Substitutions in a minibinder against an insulinase family protein

The surface covered by the binder consisted of an exposed β-strand edge, a neighbouring helix and a nearby acidic patch on an insulinase family protein from a Candidatus Lokiarchaeota archaeon. All structures and outcomes described here came from computation, and no affinity was measured.

Target sequence, possibly a single domain: MPEGLLLLHFNNRSGIEILDKHPKEIASRISKKTLLQVYNMHQYSRQEGTAWLNLESINFISYYSGPSSNYFVVLILNILEDPEDFEKEIEVIAQKVLNNLDSGQENGYLPIAALRELELA

Starting minibinder, 93 residues: NKSRIGFQGMTEREFLPLMVAMMVAFHIADKYGYSEEERKRLEKELYEKLKKIKGENADEKVLELAKEFLKKHGAESEELIKKIKEFIEVQNQ

Predicted structure:
């Protein structure tokens, strides 16, 4: 079962930042190093798409919205989980999160529909 | 066309040279309009050299080899070298 969901944004002025997270407690597990690893996995292709990284201390899969908007929807995985197993799931979650951003974010950045997908993973 | 990039089954020590190789290969490929296949070939070539670098001054030698590889391919970039240096510094934190 995934450990958490992050919404990140890259801003040229401020760099990579966390816009929202679930559960809120996941922040104690997320370092600046991890945020930069997510950013770096997507930066060089500069295309919308999916990236993953499973190292000794971090396991994530993330969806990047592309250089026009610079959003990252990140699923933080249990260290034993295979990130490629979540490739379709992150696309579904990211679609819900990104659509919520376009429609004005009535209940913050992470809509209930996206959190339900996380629970079903 | 959506990108699909991932790494697993490695240590953080193995990740650093692989990421540097990827940064350099994408830069060269962007400059000359190379295919994904050619970009991956460049990445592998550089990674095989970088992963052999060990010892006290490994980070500086990685940076110097990246500079040499960029020069060899006509793609020198002070901006890219700065980004690689910053990546290495963060990875060592």
């Amino acid at each position: 079962m995934p450990e958490g969901l992050l919404l990140l944004h890259f801003n040229n002025r401020s760099g990579i930042e966390i816009l929202d997270k679930h559960p809120k407690e996941i922040a104690s597990r997320i370092s600046k190093k991890t945020l930069l690893q997510v950013y770096n996995m997507h930066q060089y292709s500069r295309q919308e798409g999916t990236a993953w990284l499973n190292l000794e201390s971090i396991n994530f899969i993330s969806y990047y919205s592309g250089p026009s908007s610079n959003y990252f929807v990140v699923l933080i995985l249990n260290i034993l989980e295979d990130p490629e197993d979540f490739e379709k799931e992150i696309e579904v979650i990211a679609q819900k999160v990104l659509n919520n951003l376009d429609s004005g974010q009535e209940n913050g950045y992470l809509p209930i529909a996206a959190l339900r997908e996380l629970e079903l993973a | 066309n959506k990108s699909r990039i991932g790494f697993q089954g490695m240590t953080e020590r193995e990740f650093l040279p692989l990421m540097v190789a990827m940064m350099v290969a994408f830069h060269i490929a962007d400059k000359y309009g190379y295919s994904e296949e050619e970009r991956k070939r460049l990445e592998k070539e550089l990674y095989e050299k970088l992963k052999k670098i060990k010892g006290e001054n490994a980070d500086e030698k990685v940076l110097e080899l990246a500079k040499e590889f960029l020069k060899k391919h006509g793609a020198e970039s002070e901006e890219l070298i700065k980004k690689i240096k910053e990546f290495i510094e963060v990875q060592n934190q």

The binder's strand paired with the backbone of target Glu48, Thr50, Trp52 and Asn54, while its first and fourth helices covered the target helix bearing Lys33, Met41 and Tyr44. Each design was made from, and compared with, the best one so far, called the template. Below, residues belong to the binder unless marked as the target's.

Changing isoleucine 5 to valine and phenylalanine 26 to histidine was predicted to be beneficial. Val5 preserved the strand pairing and rested against target Tyr44. In the first helix, Phe26 had lain against target Tyr44 and Ser45, whereas His26 hydrogen-bonded to target Arg46 and the backbone of target Gln43 and Tyr44. A polar ring may suit this helix end, although neither substitution was tested alone. This design became the template.

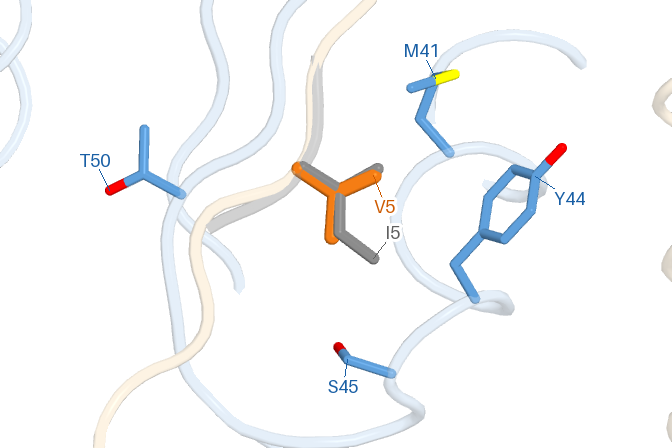
Isoleucine 5 (gray) to valine (orange), with target Met41, Tyr44, Ser45 and Thr50 in blue. In every panel, a dashed line is a polar contact in that particular model; a bond that most other predictions lack is treated as absent in the text.

The design with serine 3 to arginine and methionine 22 to phenylalanine ranked worse. Arg3 stayed paired in the strand but lacked serine's hydrogen bond to target Ser45. Met22, in the first helix, had fitted against target Gln43 and Tyr44, while the stiffer Phe22 only grazed that helix.

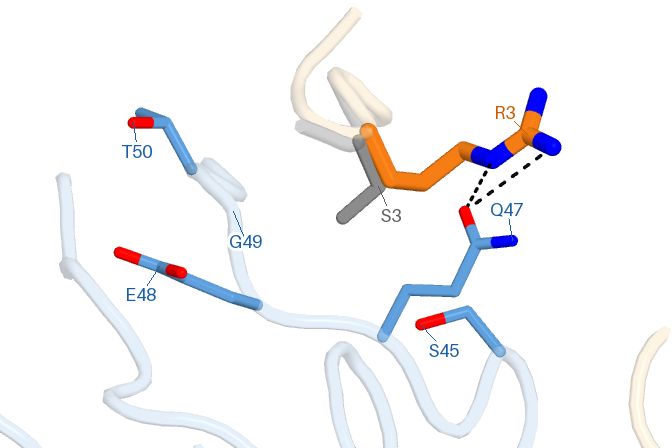
Serine 3 to arginine, with target Ser45, Gln47, Glu48 and Thr50.

Glutamate 12 to arginine with glutamate 43 to leucine came out far behind in the prediction. Early in the first helix, Glu12 had formed a salt bridge with target Lys33 and a hydrogen bond with target Ser57, and Arg12 made neither. The charge reversal probably outweighed the closer contact of Leu43, in the second helix, with target Tyr44.

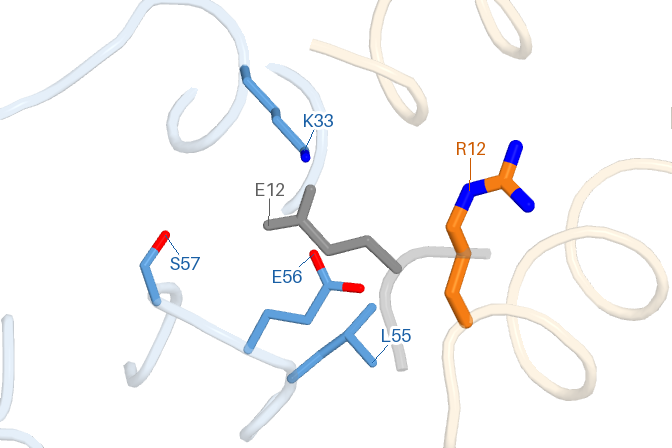
Glutamate 12 to arginine, with target Lys33, Leu55, Glu56 and Ser57.

Phenylalanine 7 to aspartate and methionine 10 to tryptophan were together predicted to be strongly deleterious. Phe7 had lain among target Met41, Tyr44 and Leu53, its backbone paired with target Trp52 and Asn54. Asp7 lost all of this, plausibly because a charge is costly to bury among hydrophobic groups. In the following loop, Trp10 only brushed target Leu55, where methionine had packed.

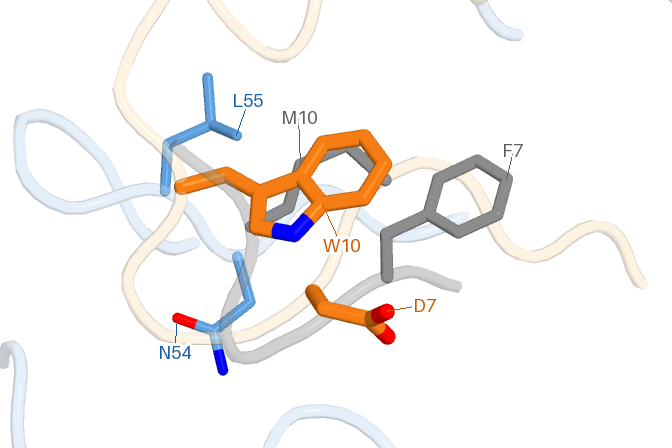
Phenylalanine 7 to aspartate and methionine 10 to tryptophan, with target Asn54 and Leu55 and the old binder overlaid on the new pose.

Phenylalanine 7 to isoleucine with phenylalanine 87 to tyrosine was predicted to be neutral, and the template was kept. Ile7 reproduced the packing and pairing of Phe7, suggesting that hydrophobicity mattered more here than aromaticity. In the fourth helix, Tyr87 stayed against target Leu36 and added a hydrogen bond to target Gln37.

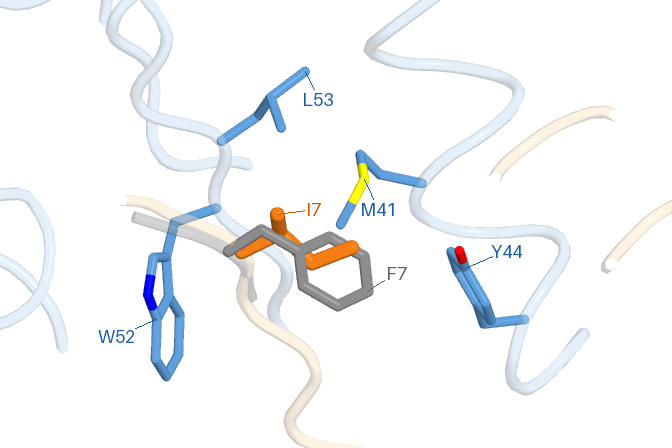
Phenylalanine 7 to isoleucine, with target Met41, Tyr44, Trp52 and Leu53.

With methionine 10 to phenylalanine and aspartate 30 to alanine, the design ranked worse. Phe10 sat more loosely against target Leu55 than methionine had, and Ala30, in the first helix, could not replace aspartate's salt bridge to target Arg46. Either loss could have been responsible.

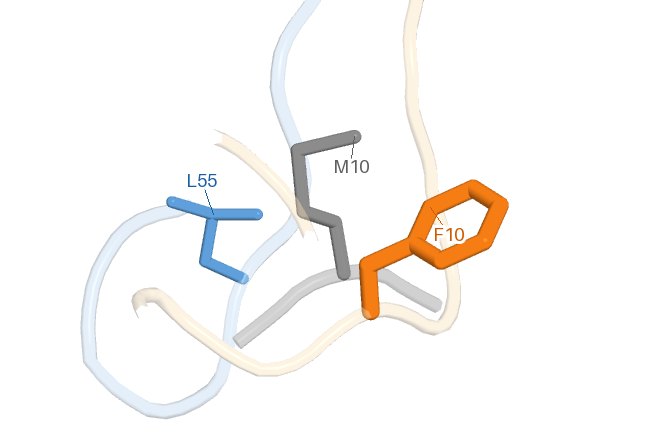
Methionine 10 to phenylalanine, with target Leu55.

The prediction put phenylalanine 15 to tyrosine with glutamate 43 to alanine behind the template. In the first helix, Tyr15 still met target Met41, Leu53 and Leu55 but no longer target Gln37, and His26 lost its hydrogen bond to target Arg46. Ala43 gave up only a marginal contact, so the added hydroxyl may have been a poor match for the hydrophobic patch.

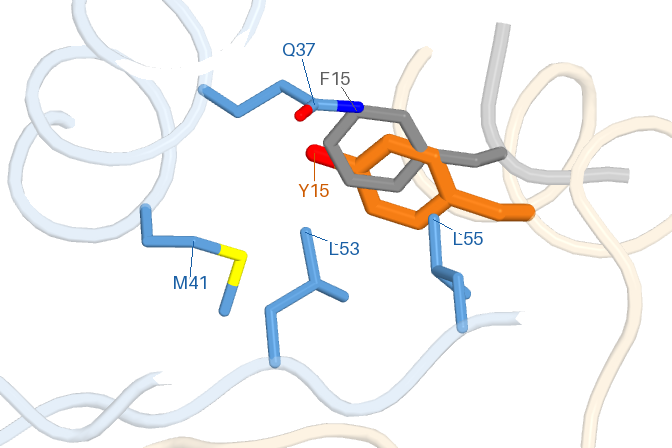
Phenylalanine 15 to tyrosine, with target Gln37, Met41, Leu53 and Leu55.

Combining serine 3 to aspartate with phenylalanine 87 to tryptophan was predicted to be deleterious. Asp3 retained the strand pairing and the bond to target Ser45, but lost serine's contact with target Gln47 and its side-chain bond to the backbone of target Glu48. Trp87, perhaps too bulky, did not settle against target Leu36 as phenylalanine had.

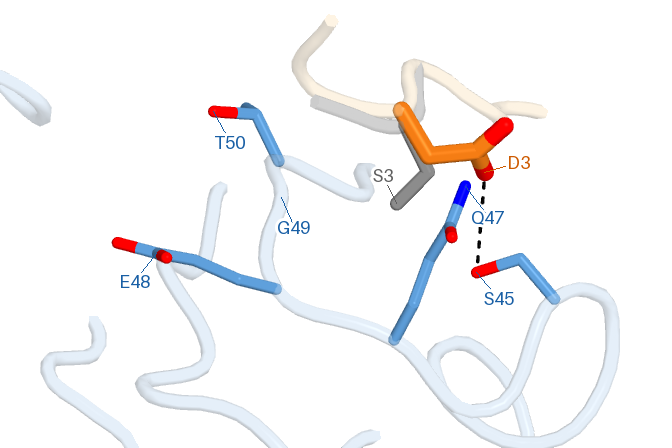
Serine 3 to aspartate, with target Ser45, Gln47, Glu48 and Thr50.

Phenylalanine 15 to proline with methionine 22 to leucine ranked far worse. The binder could not be placed reliably, so its new contacts were unknown. Both original residues had leaned on the target helix, and proline, which has no backbone amide hydrogen, may also have disrupted the binder's first helix.

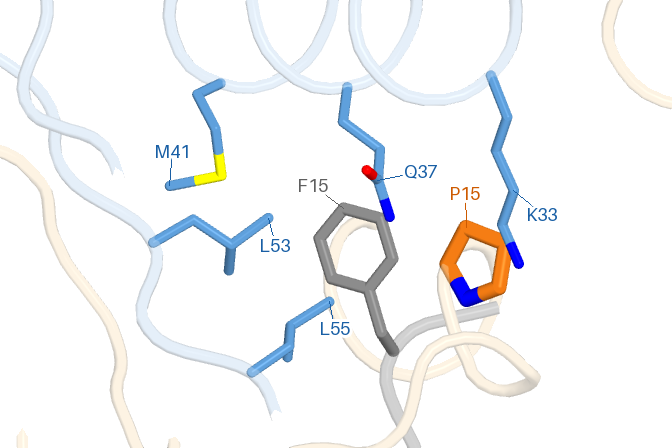
Phenylalanine 15 to proline, with target Gln37, Met41, Leu53 and Leu55.

A design carrying valine 5 to leucine and glutamine 91 to methionine came out behind in the prediction. Leu5 kept valine's contacts and reached target Met41, but Phe7 lost touch with target Tyr44, possibly through crowding. In the fourth helix, Met91 lacked the backbone hydrogen bond and packing that had linked Gln91 to target Lys33.

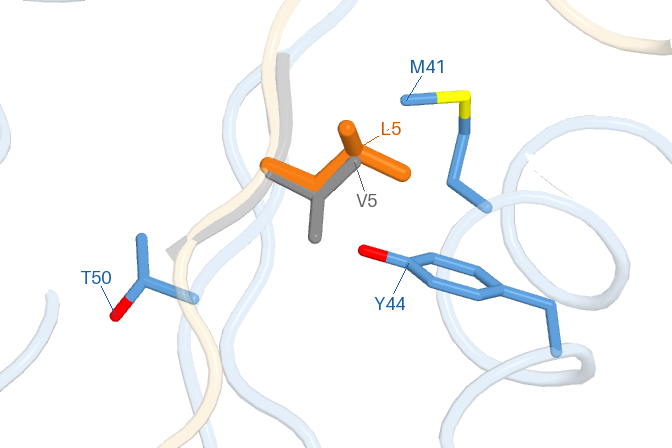
Valine 5 to leucine, with target Met41, Tyr44 and Thr50.

Proline 17 to leucine with glutamate 36 to asparagine ranked better. Neither position touched the target steadily before or after, and the contacts did not explain the gain. Removing a proline may have stabilized the first helix, but the substitution in the second helix could also have contributed. Both entered the template.

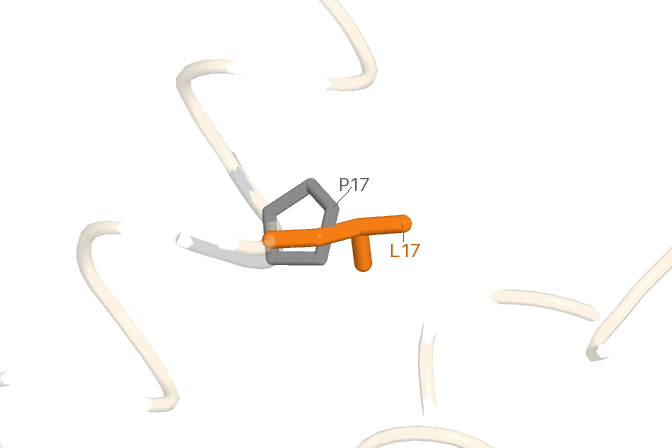
Proline 17 to leucine, with no target residue near enough to be drawn.

Phenylalanine 15 to isoleucine with glutamate 86 to glutamine came out level in the prediction and was not carried forward. Of phenylalanine's partners, Ile15 kept only target Leu53, but Met19 now reached target Gln37 and Met41, perhaps compensating for the smaller side chain. Position 86, in the fourth helix, had no steady contact in either model.

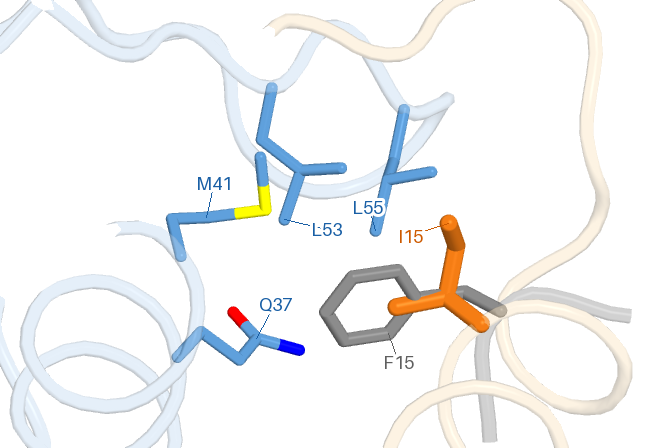
Phenylalanine 15 to isoleucine, with target Gln37, Met41, Leu53 and Leu55.

Valine 90 to alanine and glutamine 91 to phenylalanine, both in the fourth helix, were jointly predicted to be deleterious. Val90 had spanned target Lys32, Lys33 and Leu36, while the shorter alanine reached only target Lys32. Phe91 lay against target Lys33 and Gln37 without glutamine's hydrogen bonds to them.

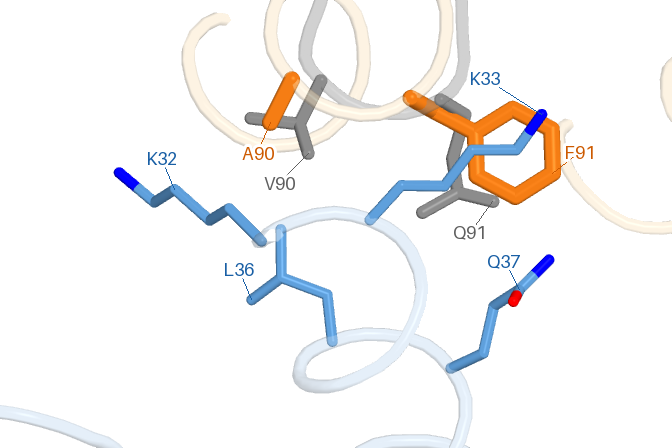
Valine 90 to alanine and glutamine 91 to phenylalanine, with target Lys32, Lys33, Leu36 and Gln37.

Changing methionine 19 to tyrosine and arginine 39 to isoleucine gave a design that ranked worse. Tyr19, in the first helix, gained a hydrogen bond to the backbone of target Asn40 but lost methionine's contact with target Tyr44. Met22 and His26 also lost contacts, suggesting that the ring disturbed its neighbours. In the second helix, Ile39 lacked arginine's glancing contact with target Tyr44.

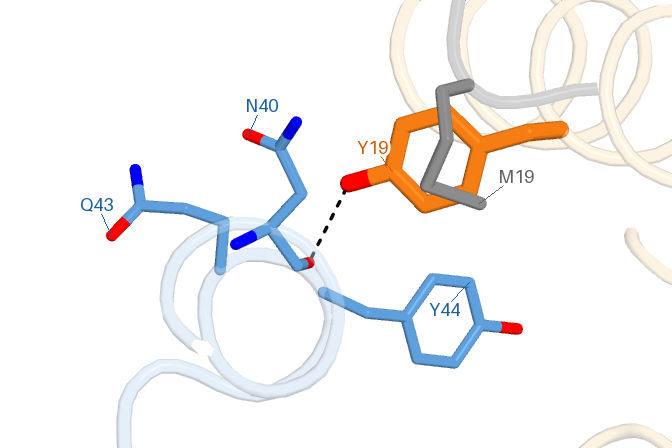
Methionine 19 to tyrosine, with target Asn40, Gln43 and Tyr44.

Glycine 6 to proline with threonine 11 to leucine came out ahead in the prediction. Pro6 rested on target Trp52, which glycine had scarcely reached. Because the flanking Val5 and Phe7 supplied the backbone hydrogen bonds, proline could plausibly stiffen the strand without spoiling its pairing. In the loop, Thr11 had grazed target Leu55 and Leu11 made no steady contact, so proline seemed the likelier contributor, though it was not tested alone. Both were carried forward.

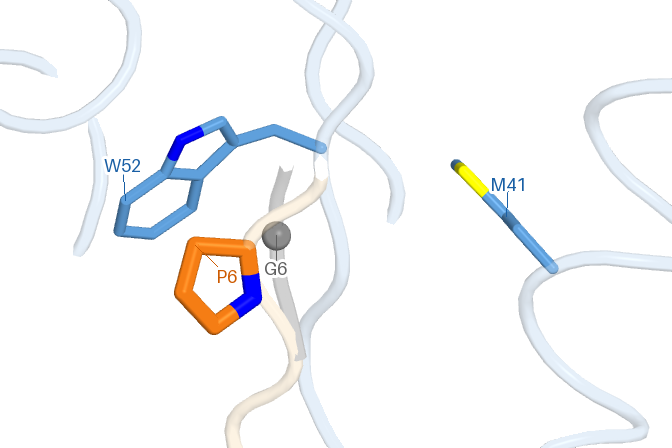
Glycine 6 to proline, with target Met41 and Trp52.

The pairing of arginine 4 to phenylalanine with valine 5 to serine was predicted to be deleterious. Arginine's salt bridges to target Glu84 and Glu87 disappeared. Phe4 took over valine's contacts with target Tyr44 and Thr50, and Ser5 lay against target Trp52, suggesting that the strand had slipped in register.

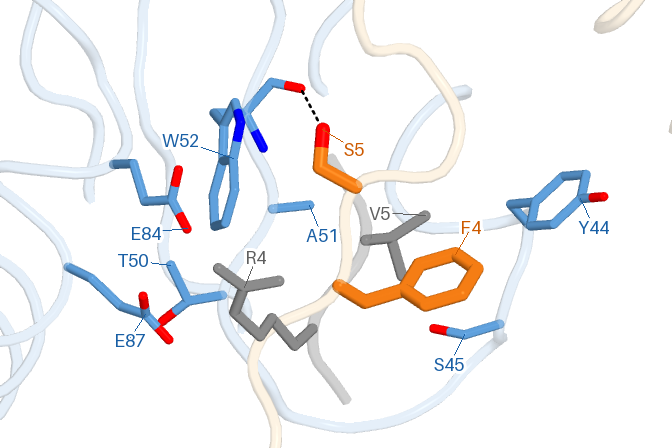
Arginine 4 to phenylalanine and valine 5 to serine, with target Tyr44, Thr50, Trp52, Glu84 and Glu87.

With glutamate 12 to serine and methionine 22 to lysine, the design ranked far worse. No trustworthy arrangement of the complex emerged. Serine could not have kept the salt bridge to target Lys33, and lysine may have brought an unfavorable charge to methionine's place against target Asn40, Gln43 and Tyr44.

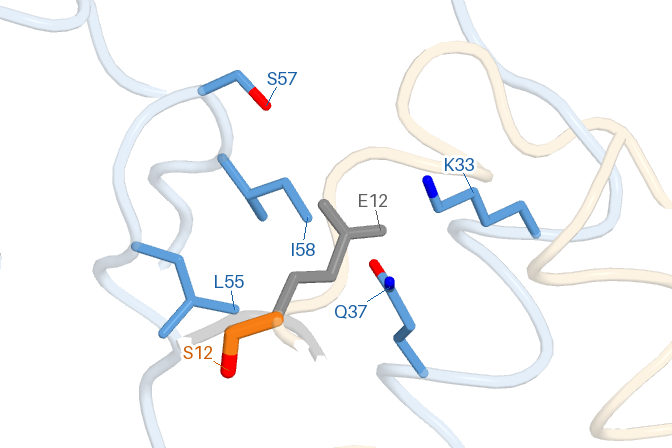
Glutamate 12 to serine, overlaid on the earlier design's pose, with target Lys33, Leu55, Ser57 and Ile58.

Glutamine 8 to lysine with glutamate 43 to lysine fell behind in the prediction. Just past the strand, Lys8 lost glutamine's hydrogen bond to target Trp52. Lys43 kept the bond to target Tyr44 that Glu43 made in this template, but target Arg46 lost its bond to His26 and lay close to Arg39. Extra positive charge may have been unfavorable there.

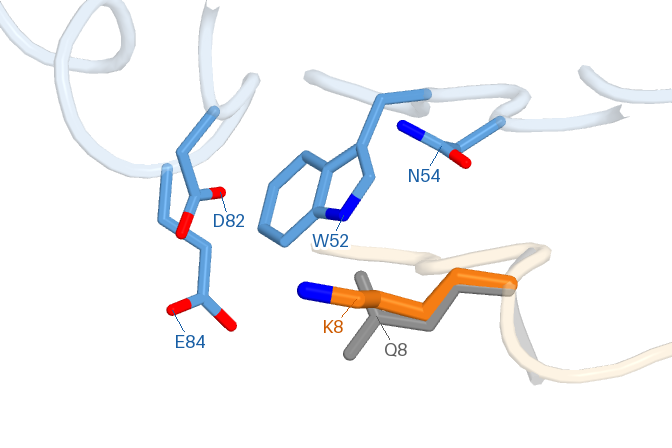
Glutamine 8 to lysine, with target Trp52, Asn54, Asp82 and Glu84.

The best design overall carried Val5, Pro6, Leu11, Leu17, His26 and Asn36, and ranked far better than the starting binder.

Final sequence: NKSRVPFQGMLEREFLLLMVAMMVAHHIADKYGYSNEERKRLEKELYEKLKKIKGENADEKVLELAKEFLKKHGAESEELIKKIKEFIEVQNQ

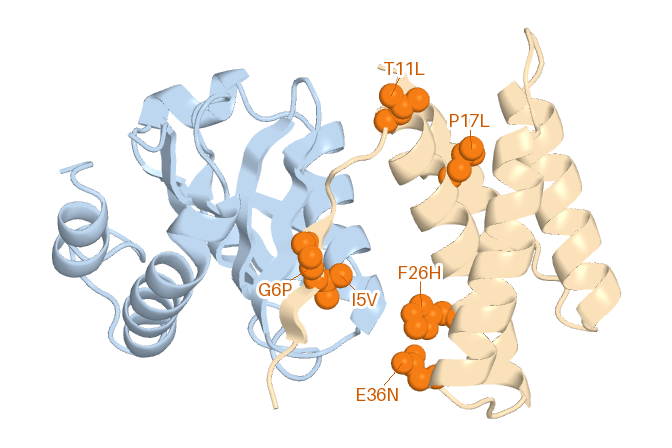
The final complex, with the target in pale blue, the binder in pale orange and side chains that differ from the start as orange spheres.

The predictions favored a binder strand paired along the target's exposed edge. It carried a small, neutral hydrogen-bonding residue at position 3, arginine at 4 facing target Glu84 and Glu87, a compact hydrophobic residue at 5 and proline at 6 against target Trp52. Hydrophobic side chains at 7 and 15 covered the patch around target Met41 and Leu53, with isoleucine tolerated at either. Methionines at 19 and 22, with Phe87 and Val90, lined the target helix. At the margins, the favored residues were Glu12 opposite target Lys33, His26 and Asp30 beside target Arg46, and hydrogen-bonding glutamines at 8 and 91.

Because substitutions came in pairs, these individual preferences remained inferences. The predictions weighed most heavily against designs that removed the acid at 12, put a charge at 7 or placed proline at 15, and also disfavored those with larger side chains at 3 or aromatic rings in place of the methionines at 10, 19 and 22.